# Substitutions in a minibinder against a bacterial acetyltransferase

The target is a bacterial acetyltransferase.

Target sequence: MKLIFEPLRSTMERAAFACGEPALDAYLHRQARQDMDRAFATVIAACAYTDPEKIVGYYTLNAASIPLTDIPEDARRKMPRYSSIPAVCLGRLAVSREHQGKHMGTLLLIDALARSCRTELAWAVFFVEAKHDRAGDFYRKMMFQPFQDRPNSFWMHRKQAEAIVAKLRG

Starting binder sequence: NSEKEKEIIEEIRKQIKEIRKDPIDKEFLKDVLAFYVEMLMQLEKDGADSEEFKEVKKEVKEVHEEYLGSTEFYDNPENRSR

The predicted pose of the binder on its target:
């Protein structure tokens, strides 16, 4: 199945999407378009090439700021000593129930990293807030690090994101 | 050699088994394998040299060669195929 990743369009079938997490389903159904229109989030949908209105998965990105003290001390020593760090937030990542367990979460993450590395705006940290422990396990295995004293949130330095994206040439 | 190394190796092996059972589209396979190569390179940089680590490196290379053909991408990170 070939996927196309693009900004959420009004013709895409949002109401039919179900990933099994009520908050993520409700967001796509009722809030995602408003957030895009108001520039509170970039919402990217993955759709099958052969069925471009059927959403297989989605993620959101937004600009954020992280207190320097949220970064563990050993990593913090390698950073400029500003009080806050410019960041990109992966606010949501959801895979349709019928496509779960087939690498779709990894493909969504890869697209999110690649898209973030193409922006002209400066950011040093890419981070995610996992909704539950199982989601947290996924991000931890995918090269993310935990924050200092911030449960179920994980981050990656831009240099790591760039290293991953550099291998994706095709 | 840490618990994290073992978890990452087990995850990659699980995903390779799934790829062999139900092959995904070639472009997506390339992206997924590239992500795994970066994960393994970071483990190697962190000192990974167990037999399990060496074995999973070979498995990733074998899957790439079997389904995508040979590339210098893994063997020379400065050379990238288009």
């Amino acid at each position: 199945m070939k996927l196309i990743f693009e900004p959420l369009r009004s013709t895409m079938e949002r109401a039919a999407f179900a990933c099994g997490e009520p908050a993520l389903d409700a967001y796509l159904h009722r809030q995602a378009r408003q957030d895009m229109d108001r520039a509170f989030a970039t919402v990217i949908a993955a759709c099958a090439y052969t069925d471009p209105e059927k959403i297989v998965g989605y993620y959101t990105l937004n600009a954020a700021s992280i207190p320097l003290t949220d970064i563990p001390e050993d990593a913090r020593r390698k950073m400029p000593r500003y009080s806050s760090i410019p960041a990109v937030c992966l606010g949501r990542l959801a895979v349709s129930r019928e496509h779960q367990g087939k690498h779709m979460g990894t493909l969504l993450l890869i697209d999110a990293l690649a898209r973030s590395c193409r922006t002209e705006l400066a950011w040093a940290v890419f981070f995610v807030e996992a909704k539950h422990d199982r989601a947290g396990d996924f991000y931890r295995k995918m090269m993310f690090q935990p924050f200092q004293d911030r449960p179920n949130s994980f981050w990656m330095h831009r240099k790591q994101a760039e290293a991953i994206v550099a291998k994706l040439r095709g | 050699n840490s618990e994290k190394e073992k978890e990452i190796i087990e995850e990659i092996r699980k995903q390779i088994k799934e790829i062999r059972k139900d092959p995904i589209d070639k472009e997506f396979l390339k992206d997924v394998l590239a992500f795994y190569v970066e994960m393994l390179m970071q483990l190697e940089k962190d000192g990974a040299d167990s037999e399990e680590f060496k074995e999973v490196k070979k498995e990733v290379k074998e899957v790439h060669e079997e389904y995508l053909g040979s590339t210098e991408f893994y063997d020379n990170p400065e050379n990238r195929s288009r």

All structures and binding effects described here come from computation, not from measurement.

## 1. Mutant E38Y

E38Y, in the binder's second helix, is predicted to be neutral. Binder Glu38 forms a salt bridge with target Lys167, hydrogen-bonds to Gln160 and lies against Met143, Ala163 and Ile164. Tyrosine keeps only the Ile164 contact, and the contacts do not explain why so much can be lost without penalty. The starting design remains the running best.

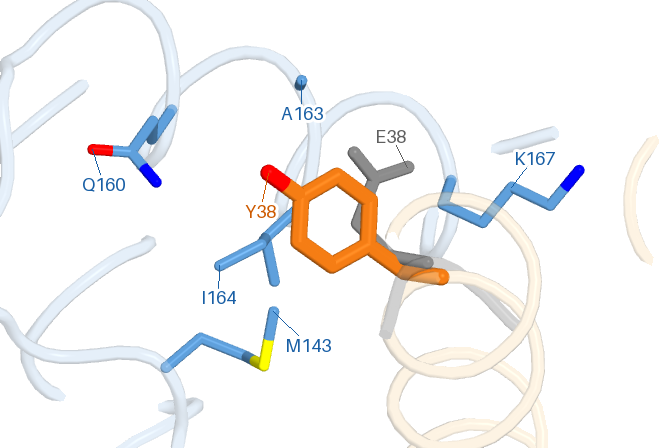
E38Y, with the old side chain in gray, the new one in orange, and target Met143, Gln160, Ala163, Ile164 and Lys167 in blue. These views use one predicted model apiece and draw its polar contacts as dashes; the text goes by what most predictions agree on, which may be fewer bonds.

## 2. Mutant F28H

With F28H, in the second helix, the design ranks far better. Binder Phe28 rests against target Met1, Lys2, Leu3 and Leu107. Histidine keeps all but Met1 and adds a hydrogen bond to the Leu3 backbone. The gain probably arises because its ring fills a similar space while offering a polar nitrogen to the target's main chain, which phenylalanine cannot do. F28H is carried forward.

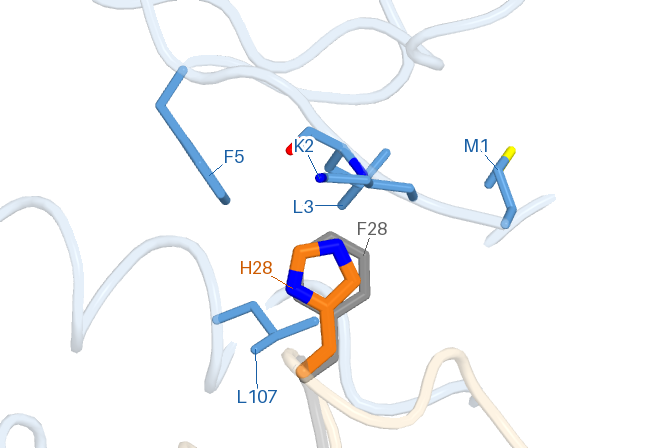
F28H beside target Met1, Lys2, Leu3, Phe5 and Leu107.

## 3. Mutant E11H, Q15I, E38K

Predicted affinity falls sharply when E11H and Q15I, in the first helix, are combined with E38K. Binder His11 touches target Lys141 and Met142 but lacks the glutamate's salt bridge to Lys141. Binder Ile15 stays against target His103 without the former hydrogen bond. Binder Lys38 trades its bonds to target Gln160 and Lys167 for backbone hydrogen bonds at Ala163, Ile164 and Ala166, while binder Ala34, Val37 and Met41 lose contact with target Lys167. Removing charge pairs on both helices plausibly contributes, but the individual effects cannot be separated.

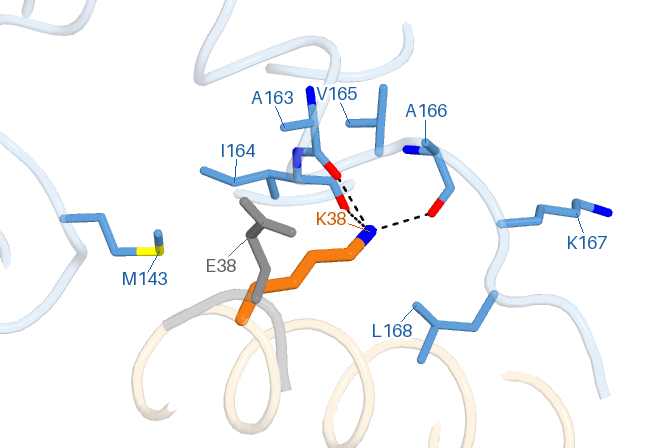
E38K with target Met143 and the stretch from Ala163 to Leu168.

## 4. Mutant D25P

D25P, in the loop between the binder's first two helices, ranks about level with the running best and is not kept. Binder Asp25 touches target Lys2, and proline reaches Met1 as well. The position appears to tolerate a rigid, uncharged residue without profiting from the added contact.

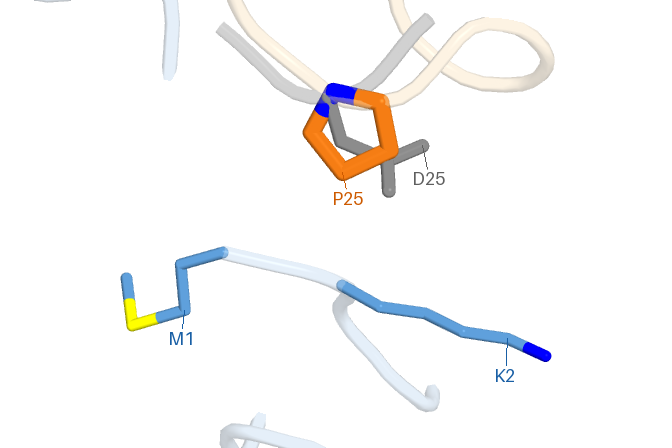
D25P next to target Met1 and Lys2.

## 5. Mutant D31W, E38F, M39F

Together, the second-helix substitutions D31W, E38F and M39F are predicted to be strongly deleterious. Binder Trp31 retains the aspartate's contacts with target Ile110 and Leu168 and extends to Phe5, Leu107 and Asp111. Binder Phe39 adds target Met142 to the existing Met143 contact. Binder Phe38 lies against target Gln160, Ala163 and Ile164, without the hydrogen bond or salt bridge. Those bonds are also absent in the neutral E38Y, so their loss is an incomplete explanation. Several bulky rings may be hard to accommodate on one helix face.

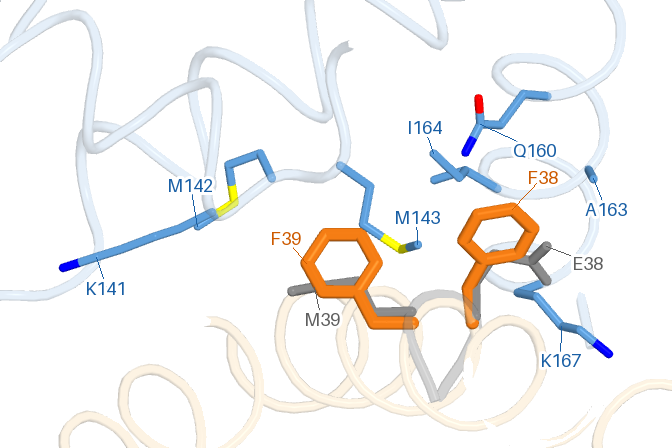
E38F and M39F among target Lys141, Met142, Met143, Gln160, Ala163, Ile164 and Lys167.

## 6. Mutant E7Q, E18K, E38K

The mutant carrying E7Q, E18K and E38K ranks far worse than the running best. In the first helix, binder Gln7 loses the glutamate's salt bridge to target Arg140, while position 18 only grazes target Gly101 and His103 with either side chain. Binder Lys38 keeps just target Ala163 and Ile164, and nearby binder residues lose contacts with target Lys167 and Leu168. Each substitution makes the binder more positive, which probably suits this basic surface poorly, though none is tested alone.

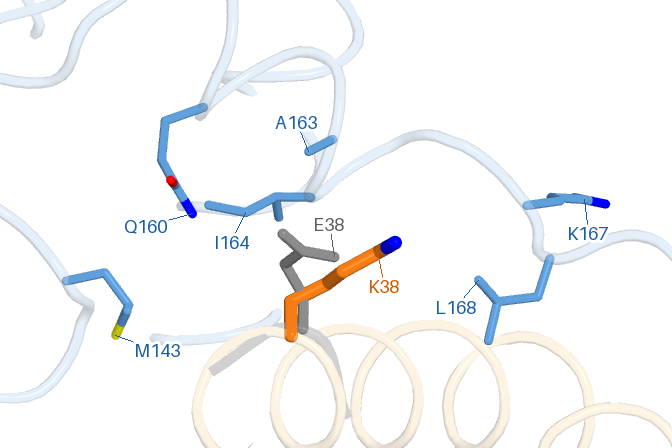
E38K near target Met143, Gln160, Ala163, Ile164, Lys167 and Leu168.

## 7. Mutant H28D, F35Y, E38N

H28D, F35Y and E38N, all in the second helix, are jointly expected to hurt. Binder Asp28 touches only target Leu107, giving up Lys2 and Leu3 along with the backbone hydrogen bond. Binder Tyr35 stays among target Leu109, Ile110, Met142 and Ile164, losing Met143 but bonding to the Met142 backbone. Binder Asn38 still hydrogen-bonds to target Gln160 but cannot form a salt bridge with Lys167. The losses at binder positions 28 and 38 may account for the decline, and the tyrosine's own effect is unresolved.

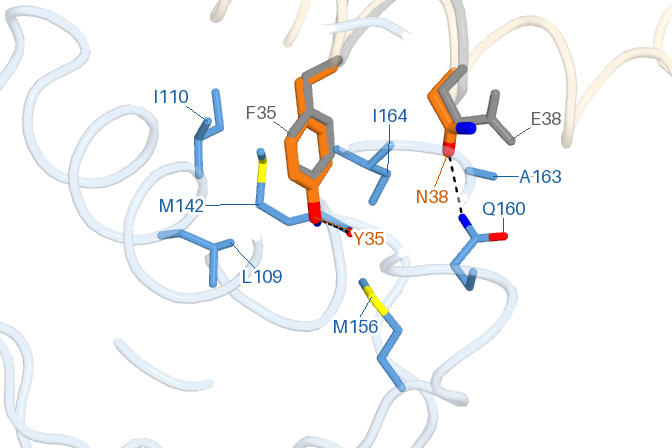
F35Y and E38N with target Leu109, Ile110, Met142, Met156, Gln160, Ala163 and Ile164.

## 8. Mutant E11Y, Q15F, D25Y

The predicted effect of combining E11Y, Q15F and D25Y is negative. In the loop, binder Tyr25 leaves target Lys2 for Met1, Leu3, Lys102, Met104 and Leu107, and hydrogen-bonds to His99. In the first helix, binder Tyr11 touches target His103, Lys141 and Met142 without the salt bridge, and binder Phe15 meets target His103 without the hydrogen bond. Binder Ile19 and Ile24 also lose that histidine, while binder Tyr36 gains a hydrogen bond to it. The broader aromatic contact apparently does not make up for the interactions it replaces.

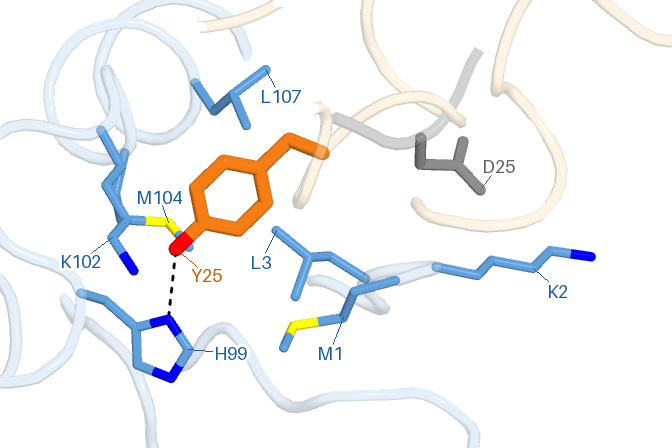
D25Y with target Met1, Lys2, Leu3, His99, Lys102, Met104 and Leu107.

## 9. Mutant M41W

M41W, in the second helix, leaves predicted affinity essentially unchanged. Binder Met41 leans on target Lys167, whereas tryptophan makes no persistent contact with the target, and binder Phe73 now touches that lysine. The methionine contact seems either minor or replaceable. The running best still carries only F28H.

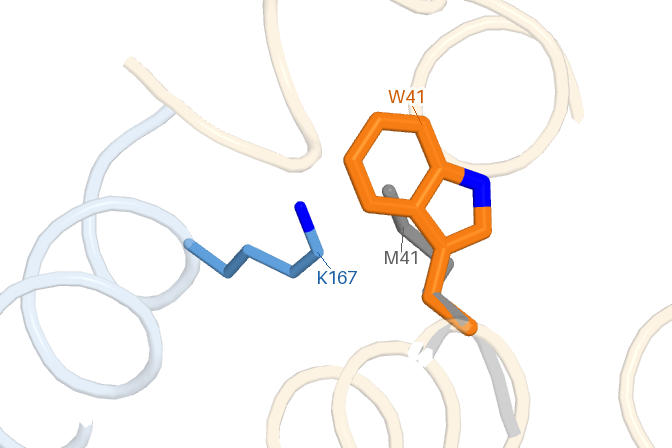
M41W and target Lys167.

## 10. Mutant E38R

On its own, E38R ranks worse than the running best. Like the glutamate, binder Arg38 lies against target Met143, Ala163, Ile164 and Lys167, but it forms neither the Gln160 hydrogen bond nor the Lys167 salt bridge. Uncharged tyrosine is tolerated without those bonds, so the additional cost here may come from placing a positive charge beside the target lysine.

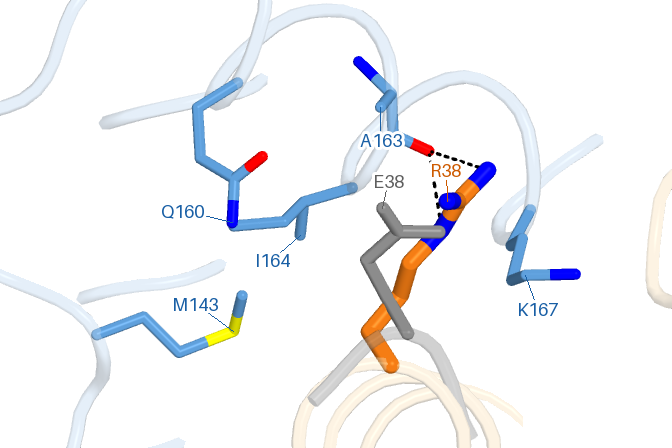
E38R beside target Met143, Gln160, Ala163, Ile164 and Lys167.

## 11. Mutant E38N

The single substitution E38N is predicted to be deleterious. Of the glutamate's partners, binder Asn38 retains only target Ile164, and binder Val37 loses target Lys167. New contacts from binder Ile8 to target Lys141 and Met143, and from binder Phe35 to target Thr106, do not compensate. Tyrosine has the same lone partner at this position yet is neutral. Its larger surface may offset the missing polar bonds in a way asparagine cannot, although the contacts do not establish this.

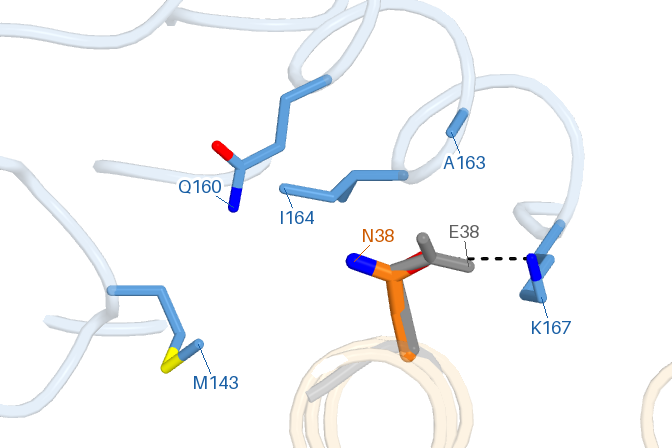
E38N with target Met143, Gln160, Ala163, Ile164 and Lys167.

## 12. Mutant V37Q

V37Q, in the second helix, is expected neither to help nor to hurt, and is not carried forward. Binder Val37 and its glutamine replacement both touch target Lys167, with no new hydrogen bond. This contact seems to accept a small nonpolar side chain and a longer polar one about equally.

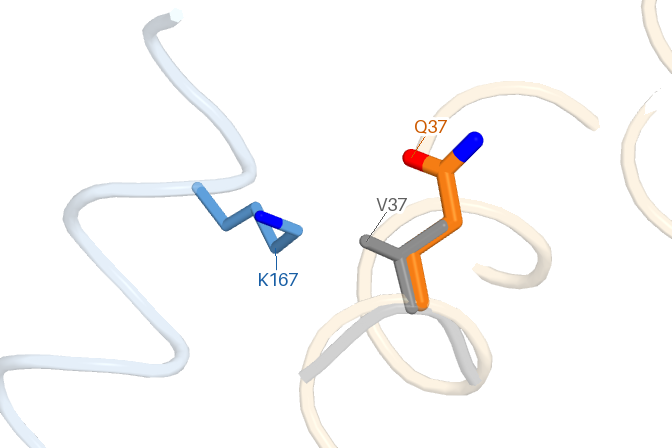
V37Q next to target Lys167.

## 13. Mutant I19M, E38A, M41R

With I19M, E38A and M41R, predicted affinity falls. Binder Met19, in the first helix, preserves the isoleucine's contact with target His103. Binder Ala38 reaches only target Ile164, and binder Arg41 brings a positive charge close to target Lys167, where methionine had rested. That lysine thus loses an acidic partner and gains a like-charged neighbor, a plausible cause that cannot be assigned to one substitution.

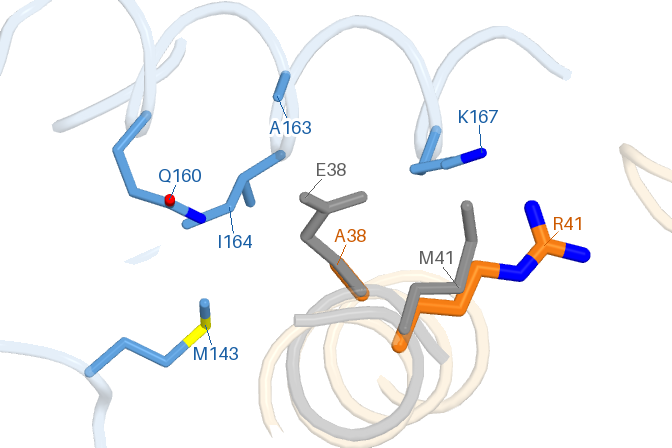
E38A and M41R near target Met143, Gln160, Ala163, Ile164 and Lys167.

## 14. Mutant K4Q, K30R, N76R

The combination of K4Q, K30R and N76R is predicted to be beneficial. None of the original residues has a lasting contact with the target. Binder Gln4, in the first helix, now lies against target Arg140 and hydrogen-bonds to Gln145 and to the backbones of Arg140 and Phe144. Binder Arg30, in the second helix, touches target Arg169, while binder Arg76, in a loop, remains unengaged. Elsewhere, binder Glu27 gains a salt bridge to target Lys2, and binder Ile8 meets target Lys141, although binder Glu38 loses target Met143.

The glutamine's hydrogen bonds offer a plausible explanation, but no mutant isolates them. All three substitutions enter the running best.

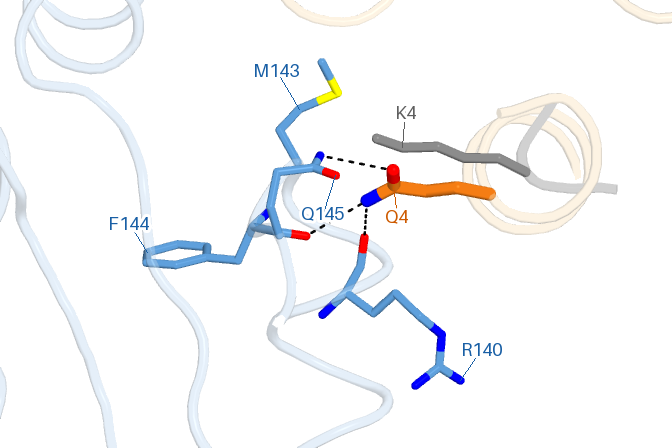
K4Q with target Arg140, Met143, Phe144 and Gln145.

## 15. Mutant D25P

Made on the new running best, D25P has a neutral predicted effect. As before, proline keeps the aspartate's contact with target Lys2 and adds Met1. Binder Glu27 also settles against target Lys2. These small additions again appear to contribute little, and the aspartate is retained.

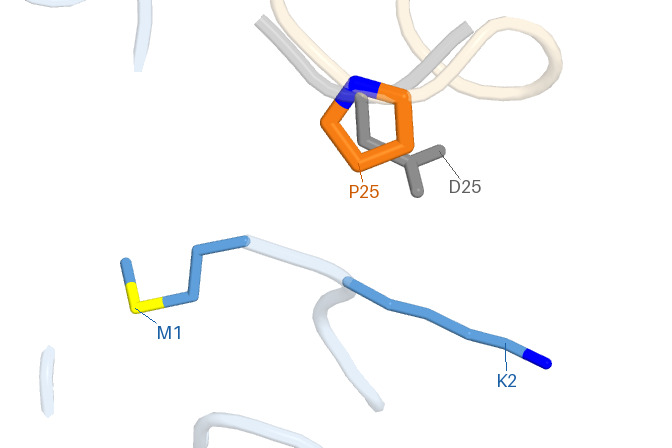
D25P beside target Met1 and Lys2.

## 16. Mutant R30E

R30E ranks about the same as the running best and is not adopted. Both side chains touch target Arg169. In the mutant, binder Asp31 also hydrogen-bonds to that arginine's backbone, and binder Met39 reaches target Met142. Tolerance of a charge reversal suggests that the gain in mutant 14 does not specifically require arginine at binder position 30.

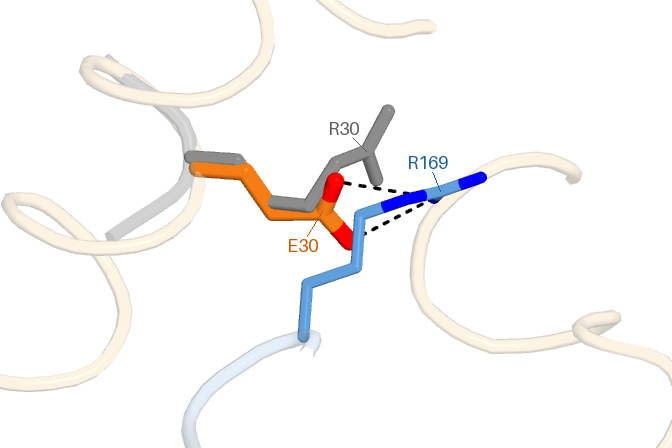
R30E and target Arg169.

## The final design

The best design overall is mutant 14, which carries K4Q, F28H, K30R and N76R. It ranks far better than the starting design, and its interface is predicted with confidence.

Final binder sequence: NSEQEKEIIEEIRKQIKEIRKDPIDKEHLRDVLAFYVEMLMQLEKDGADSEEFKEVKKEVKEVHEEYLGSTEFYDRPENRSR

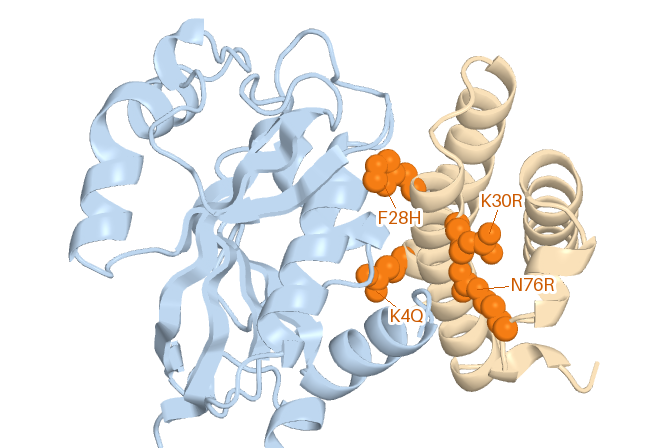
The final complex, with the target in pale blue, the binder in pale orange and the side chains that differ from the start as orange spheres.

## What this target wants from a binder

The predictions favor a nonpolar center flanked by well-placed polar groups. Binder Phe35 sits among target Leu109, Ile110, Met142 and Ile164, while binder Val32 and Met39 cover target Leu107 and Met143, respectively. The importance of these positions is inferred from contacts, since none is varied alone. The clearest preference is for histidine at binder position 28, where a ring both fits against the target and hydrogen-bonds to its Leu3 backbone. Binder Gln4 also bonds to the target backbone, though it is favored only as part of a combination.

Acidic side chains appear to suit the target's basic residues: binder Glu7, Glu11, Glu27 and Glu38 pair with target Arg140, Lys141, Lys2 and Lys167, respectively. At binder position 38, glutamate and tyrosine rank alike, while arginine and asparagine rank worse. Binder Gln15 supplies a hydrogen bond to target His103, and both combinations that remove it lower predicted affinity.

The predictions argue against positive charge near target Lys167, against removing several salt bridges together, and against introducing several large aromatics at once, even when they add contacts. Binder positions 25, 30, 37 and 41 tolerate the single substitutions tried, with no predicted gain.